# Mutations in a minibinder designed against a tail fiber assembly protein

The starting design was a 69-residue minibinder that laid its third and fourth helices against a tail fiber assembly protein from the Enterobacter cloacae complex. All structures and binding effects were computed rather than measured, and may be mistaken.

Target sequence: MSERIFFSAKTNGFYPYSLINDYENADTWPEDAVEISERWYSVLLDGLSNGKVICANQDGQPVLSEPPPPTVQELRAINEERKSQLLREIAEEIAPLQDAVELGISTKDEEDSLLEWRRYRVLVNRVDPENPVWPERP

Starting design: MSAEELVRLLERGEVSDAEAYAAVERFVRENPLEEAKRLARELYRAAMDTGELIFQELHMYAWELIRER

Folding the sequences together gives this model.
């Protein structure tokens, strides 16, 4: 495909020239647009698909960069959500096993599994979101 | 050797990455500031022309060296 591609450092976005009339009709073509090659655009898109980010260099041109690390608060929140999700999943695993035991129809395998899931629940509940050590799933 | 001539040599693909980094460092060390900046810009052009990330890496390295002068 032979298409002219522009980048705006101000919006951190790519703008195909073939759409310029649409952008100008909406008054959204960036004033700081700089042209890049289609080949480079493809490399940048591949980097994005692999988890990298686009930043602007000194001349407003796009470069691939590593994403910034999460803040301490963001990491804690991610870990708290993971812990909450695990506890919900554990409860779903325990409920039918506990029912079988309470009804007196459990198998030996169900009783053993119940104990393993309960141990796992205790360990997950002790995980410190600020310094997590995640126990191995049964 | 000019910035453009160095980058054209690097584009030939006949030197290792380590040799390319060394050549960029020597150029930035041995040339006036404006020629070092020209090298950095030519390295970005090479990234665009070839699609090879080594030229972006060299471009960023050149600017790092320039900032340290």
């Amino acid at each position: 495909m032979s298409e002219r591609i522009f980048f705006s450092a101000k919006t951190n976005g790519f703008y195909p020239y073939s759409l310029i009339n649409d952008y100008e009709n909406a008054d959204t073509w960036p004033e700081d647009a700089v042209e890049i090659s289609e080949r480079w655009y493809s490399v940048l898109l591949d980097g994005l698909s692999n988890g990298k980010v686009i930043c602007a260099n000194q001349d407003g041109q796009p470069v691939l960069s590593e994403p910034p690390p999460p803040t301490v608060q963001e990491l804690r929140a991610i870990n708290e959500e993971r812990k909450s999700q695990l506890l919900r999943e554990i409860a779903e695993e325990i409920a039918p096993l506990q029912d079988a035991v309470e009804l007196g129809i459990s198998t030996k395998d169900e009783e053993d599994s119940l104990l393993e899931w309960r141990r796992y629940r205790v360990l997950v509940n002790r995980v410190d979101p600020e310094n997590p050590v995640w126990p191995e799933r049964p | 050797m000019s910035a453009e001539e160095l980058v054209r040599l690097l584009e030939r693909g006949e030197v290792s990455d380590a040799e390319a980094y060394a050549a960029v460092e020597r150029f930035v060390r041995e040339n006036p500031l404006e020629e070092a900046k020209r090298l950095a810009r030519e390295l970005y052009r090479a990234a665009m022309d070839t699609g090879e990330l080594i030229f972006q890496e060299l471009h960023m390295y050149a600017w790092e060296l320039i900032r340290e002068r």

Target residues are marked as such; all others belong to the binder. Tyr44, Ala47 and Met48 of helix 3 and Leu53 and Gln56 of helix 4 gathered around target Trp40. Gln56, His59, Met60 and Trp63 followed the strands and loop spanning target Asn57 to Leu64, while Arg41 paired with target Asp59. Each mutant was made from and compared with the best design so far, called the working design.

1. Tyr44Phe and Asp49Asn altered helix 3. Tyr44 had contacted target Trp40, Gln61, Pro62 and Val63, hydrogen-bonding to that tryptophan and the proline's backbone; the Asp49 backbone had bonded to target Arg39. The pair was evaluated for binding, and the prediction was strongly unfavorable. Asn49 kept its bond, whereas Phe44 lost both hydrogen bonds and the proline contact. The missing hydroxyl was the likelier cause, although neither mutation was tested alone.

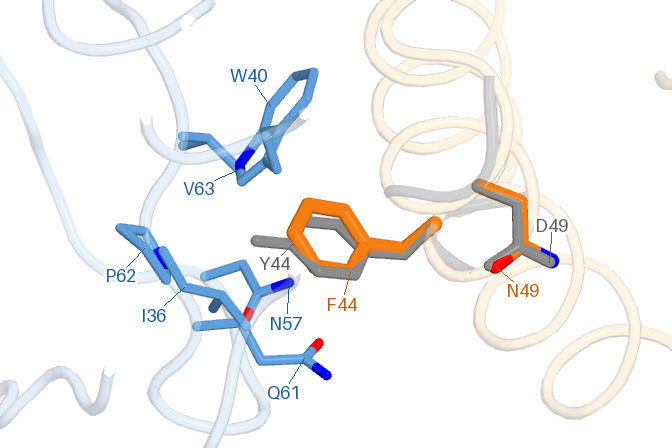
Tyr44Phe and Asp49Asn, with old side chains gray, new ones orange, and target residues including Trp40 and Pro62 blue. In every panel, a dashed line is a polar contact in that particular model; the text counts only contacts that most of the models share.

2. Tyr44Glu replaced the same ring, beside target Trp40, with a carboxylate. Compared with the working design, it produced much looser predicted binding. No reliable pose emerged, plausibly because glutamate offered charge where aromatic packing had been.

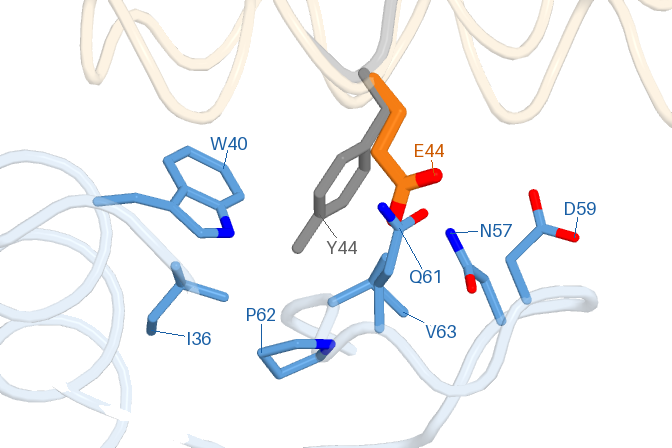
Tyr44Glu overlaid on the earlier pose, near target Trp40 and Pro62.

3. Tyr44Trp enlarged that ring, and Gln56Arg replaced a glutamine that touched target Trp40, Val63 and Leu64 and hydrogen-bonded to the leucine's backbone. When both were tried, modelled binding dropped sharply. The binder could not be placed with confidence; either larger side chain may have crowded the site.

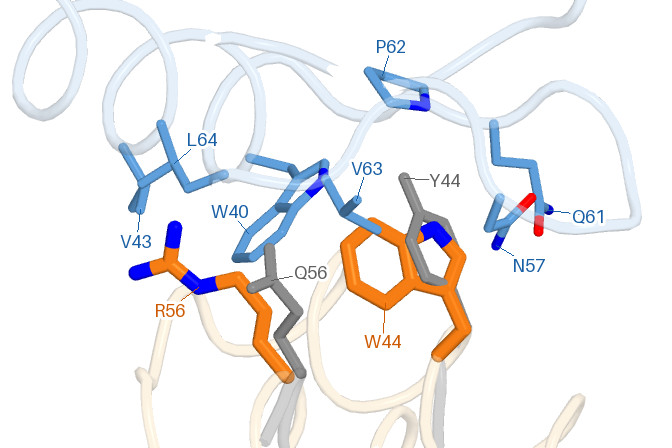
Tyr44Trp and Gln56Arg overlaid on the earlier pose, near target Trp40 and Leu64.

4. Gly51Val added a branched side chain to the loop between helices 3 and 4, where glycine had grazed target Arg39, Trp40 and Val43. Against the working design, the mutant lost heavily on predicted affinity. Its placement was uncertain, suggesting that the turn needed glycine's small size or backbone freedom.

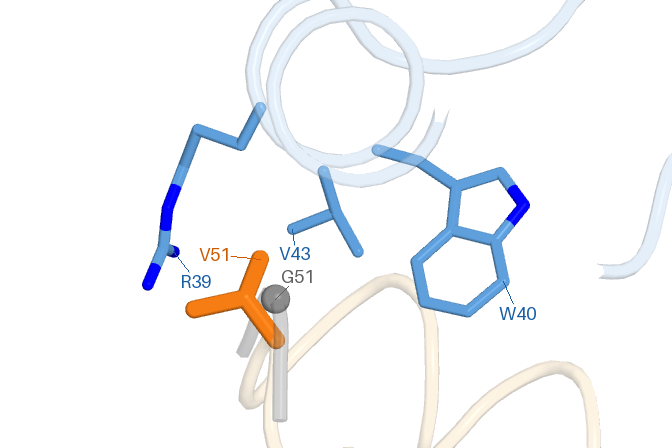
Gly51Val with target Arg39, Trp40 and Val43.

5. Arg41Lys changed the salt-bridge partner of target Asp59, and Tyr44His shrank the ring against target Trp40. The computed outcome was a greatly destabilized complex, with no dependable pose. Histidine probably lacked tyrosine's reach, though the lysine may also have contributed.

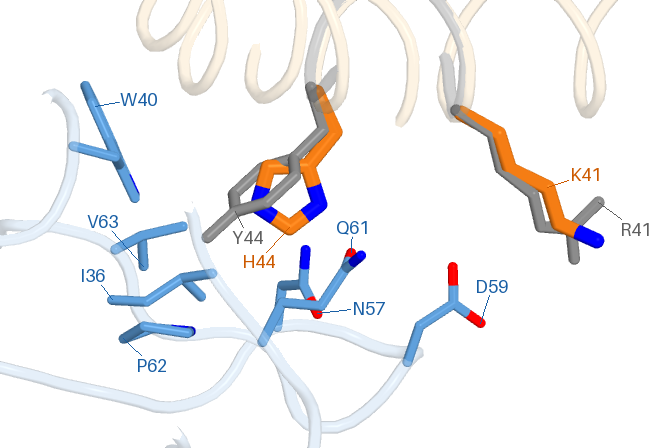
Arg41Lys and Tyr44His overlaid on the earlier pose, near target Asp59 and Trp40.

6. Met1Pro changed the N-terminus, which made no lasting target contact. Met48Gln replaced a residue that lay against target Ile36 and Trp40 and bonded through its backbone to target Ser37. The predicted effect on binding was favorable, and both mutations entered the working design. Gln48 retained those contacts and added a hydrogen bond to the backbone of target Ser37, while Pro1 still made no steady contact. The new amide probably explained the gain, but it was not tested separately.

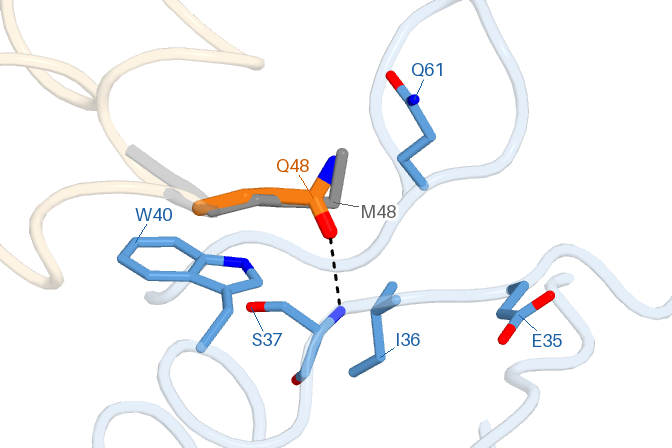
Met48Gln with target Ile36, Ser37 and Trp40.

7. Gly51Lys put a long, charged side chain in the loop skirting target Arg39 and Trp40. Relative to the working design, it gave far looser predicted binding. The pose was unresolved, as with valine, again suggesting a need for glycine.

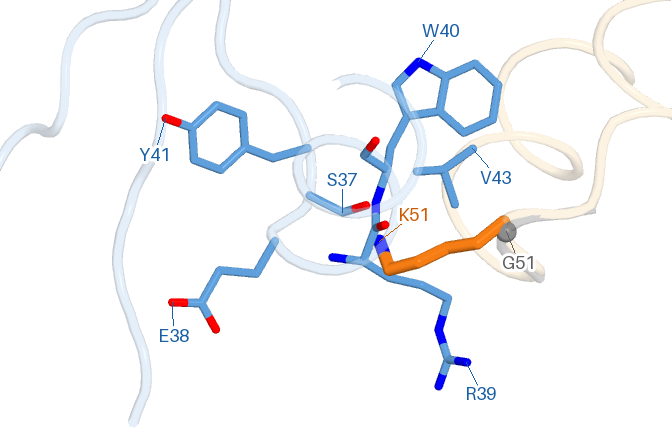
Gly51Lys overlaid on the earlier pose, near target Arg39 and Trp40.

8. Leu53Lys replaced a leucine that now rested against target Trp40, Val43 and Leu64. Binding fell steeply, according to the model. No trustworthy arrangement was found, probably because burying a charge in this hydrophobic patch was costly.

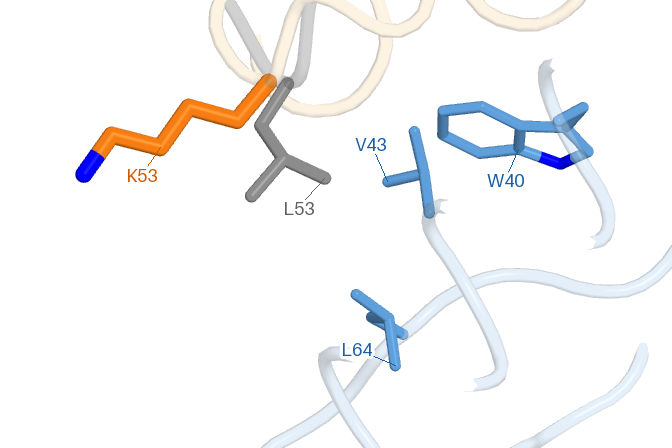
Leu53Lys overlaid on the earlier pose, near target Trp40, Val43 and Leu64.

9. Arg41Thr removed the charge facing target Asp59, and Gln48Ser shortened the residue contacting target Ile36, Ser37 and Trp40. The mutant lost to the working design on predicted affinity by a wide margin. Its pose was uncertain; neither short side chain seemed likely to reach the former partners.

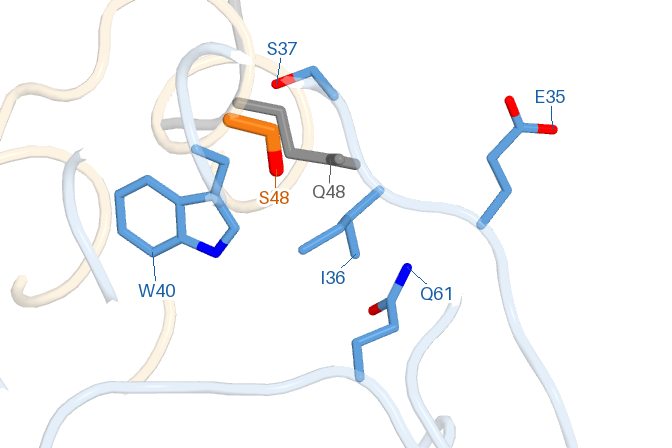
Gln48Ser overlaid on the earlier pose, near target Ile36, Ser37 and Trp40.

10. Tyr44Trp and Ala47Ser changed two helix 3 residues lying against target Trp40. Together they were predicted to destabilize the complex severely, and no clear pose remained. The indole may have fitted poorly, or serine may have been too polar for this spot.

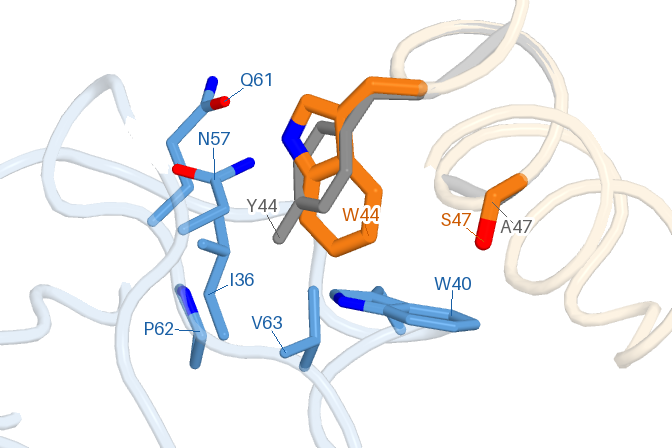
Tyr44Trp and Ala47Ser overlaid on the earlier pose, near target Trp40.

11. Arg41Ile replaced the partner of target Asp59, and Ala47Trp enlarged the residue abutting target Trp40. On evaluation, the predicted effect on binding was highly unfavorable. Contacts could not be assigned reliably; crowding, loss of the salt bridge, or both may have been responsible.

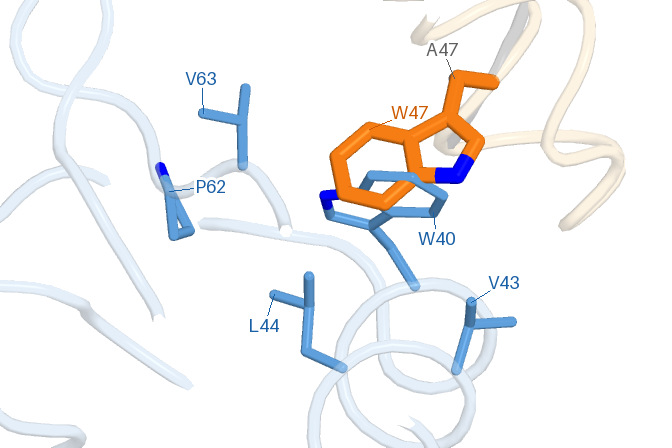
Ala47Trp overlaid on the earlier pose, near target Trp40 and Val43.

12. Tyr44Gly removed one side chain touching target Trp40, while Ala47Ile enlarged another. Compared with the working design, they produced much weaker computed binding. The model settled on no firm pose, and isoleucine presumably could not replace tyrosine's ring and hydrogen bonds.

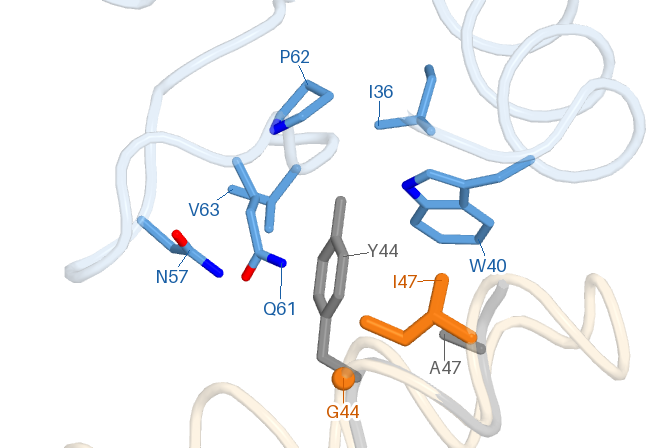
Tyr44Gly and Ala47Ile overlaid on the earlier pose, near target Trp40 and Pro62.

13. His59Thr and Met60Tyr altered helix 4, where His59 had hydrogen-bonded to target Asn57 and Met60 had touched target Val63. With both in place, modelled binding dropped greatly. Neither new residue held a steady target contact, and Tyr44 lost its packing against target Val63. The grip along the strands apparently loosened, though the two effects could not be separated.

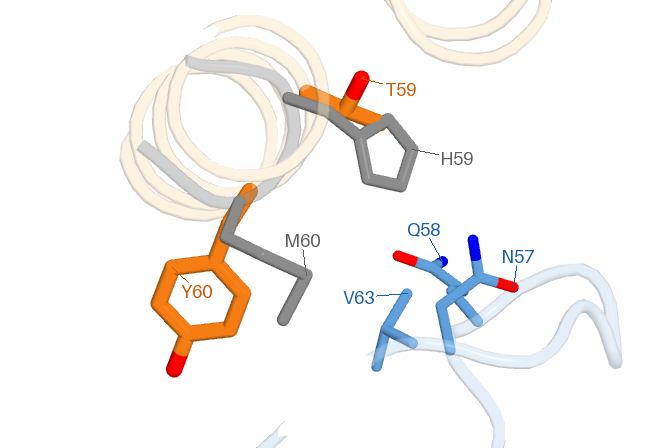
His59Thr and Met60Tyr with target Asn57, Gln58 and Val63.

14. Thr50Val changed a helix 3 residue that brushed target Arg39, and Leu53Asn replaced the leucine covering target Trp40, Val43 and Leu64. Against the working design, this mutant lost badly on predicted affinity. It had no well-defined pose. As with Leu53Lys, lost hydrophobic packing was a likely cause, although Val50 could have contributed.

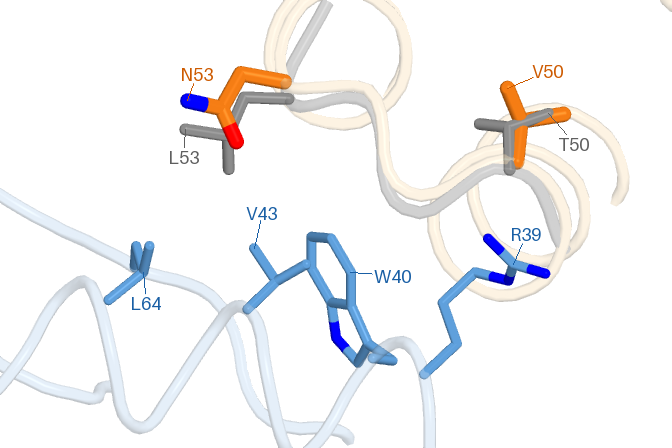
Thr50Val and Leu53Asn overlaid on the earlier pose, near target Arg39, Trp40 and Val43.

15. Gln56Lys exchanged the amide bonded to the backbone of target Leu64 for an amine. The predicted outcome was a much less stable complex, of uncertain geometry. Positive charge may have been poorly accommodated beside target Trp40 and Val63, consistent with the mutant containing Gln56Arg.

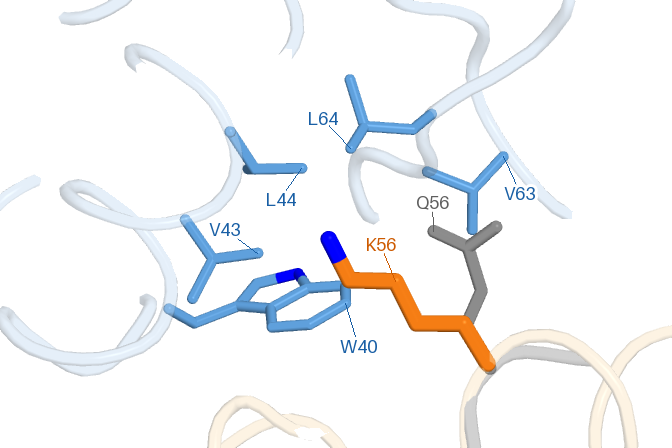
Gln56Lys overlaid on the earlier pose, near target Trp40, Val63 and Leu64.

16. Arg67Glu reversed a charge near the end of helix 4, where arginine had scarcely reached target Gln58. The binding prediction was favorable, and the mutation joined the working design. Glu67 formed a hydrogen bond with target Gln58, probably because its carboxylate was a good acceptor for the glutamine's amide.

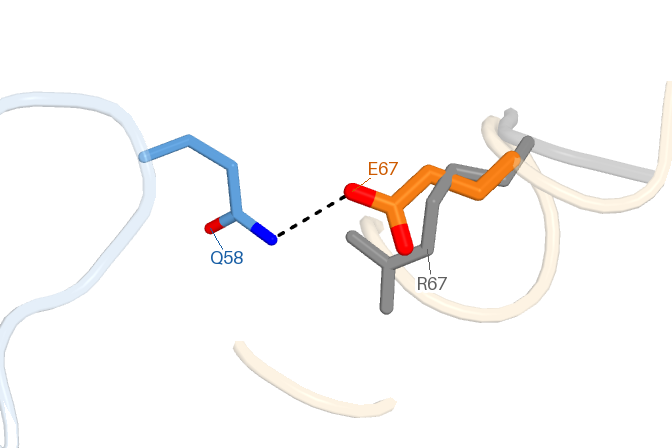
Arg67Glu with target Gln58.

17. Met60Lys replaced the methionine lying against target Val63. It produced predicted binding roughly equivalent to that of the working design and was not retained. Lys60 kept the contact and hydrogen-bonded to the backbone of target Leu64, but Tyr44 lost its packing against target Trp40. The gain and loss may have cancelled.

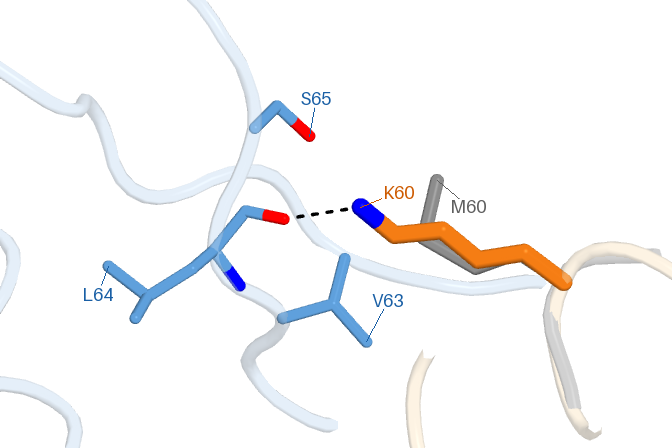
Met60Lys with target Val63, Leu64 and Ser65.

18. Gln56Asn shortened the amide side chain contacting target Trp40, Val63 and Leu64, and Met60Lys again replaced the methionine beside target Val63. Modelled binding held about steady, and the working design stood. Both new residues bonded to the backbone of target Leu64 but left target Val63, which His59 now touched. Keeping a neutral amide at position 56 probably preserved the important interaction.

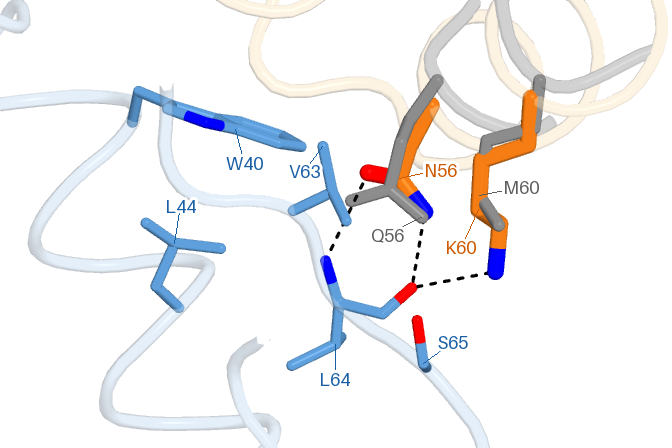
Gln56Asn and Met60Lys with target Trp40, Val63 and Leu64.

The best design carried Met1Pro, Met48Gln and Arg67Glu. It was predicted to bind better than the starting design, with a confidently modelled interface.

Final design: PSAEELVRLLERGEVSDAEAYAAVERFVRENPLEEAKRLARELYRAAQDTGELIFQELHMYAWELIEER

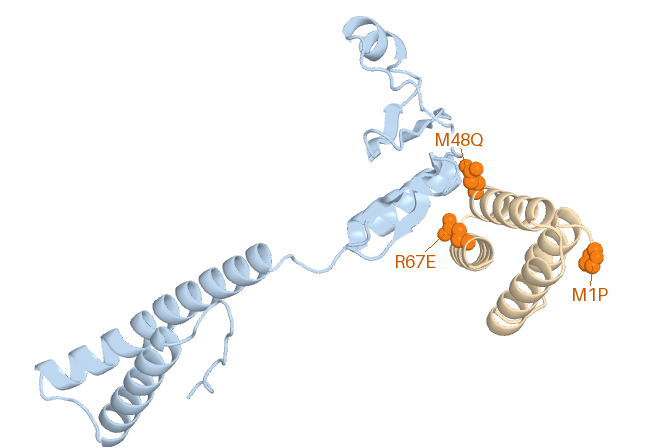
The final complex, with the target pale blue, the binder pale orange and the mutated side chains as orange spheres.

Overall, the predictions favored a close fit around target Trp40: tyrosine at binder position 44 for packing and hydrogen bonds, hydrophobic leucine at 53, glycine at 51, and a neutral amide at 56 to meet the backbone of target Leu64. They also supported a small Ala47, Arg41 opposite target Asp59 and His59 opposite target Asn57, though only through paired mutations. The predicted gains accompanied new hydrogen bonds around this core, from Gln48 to target Ser37 and from Glu67 to target Gln58, while position 60 accepted either methionine or lysine. The predictions argued against replacing Tyr44 or Gly51, adding bulk at 47, making 53 polar, or placing a positive charge at 56.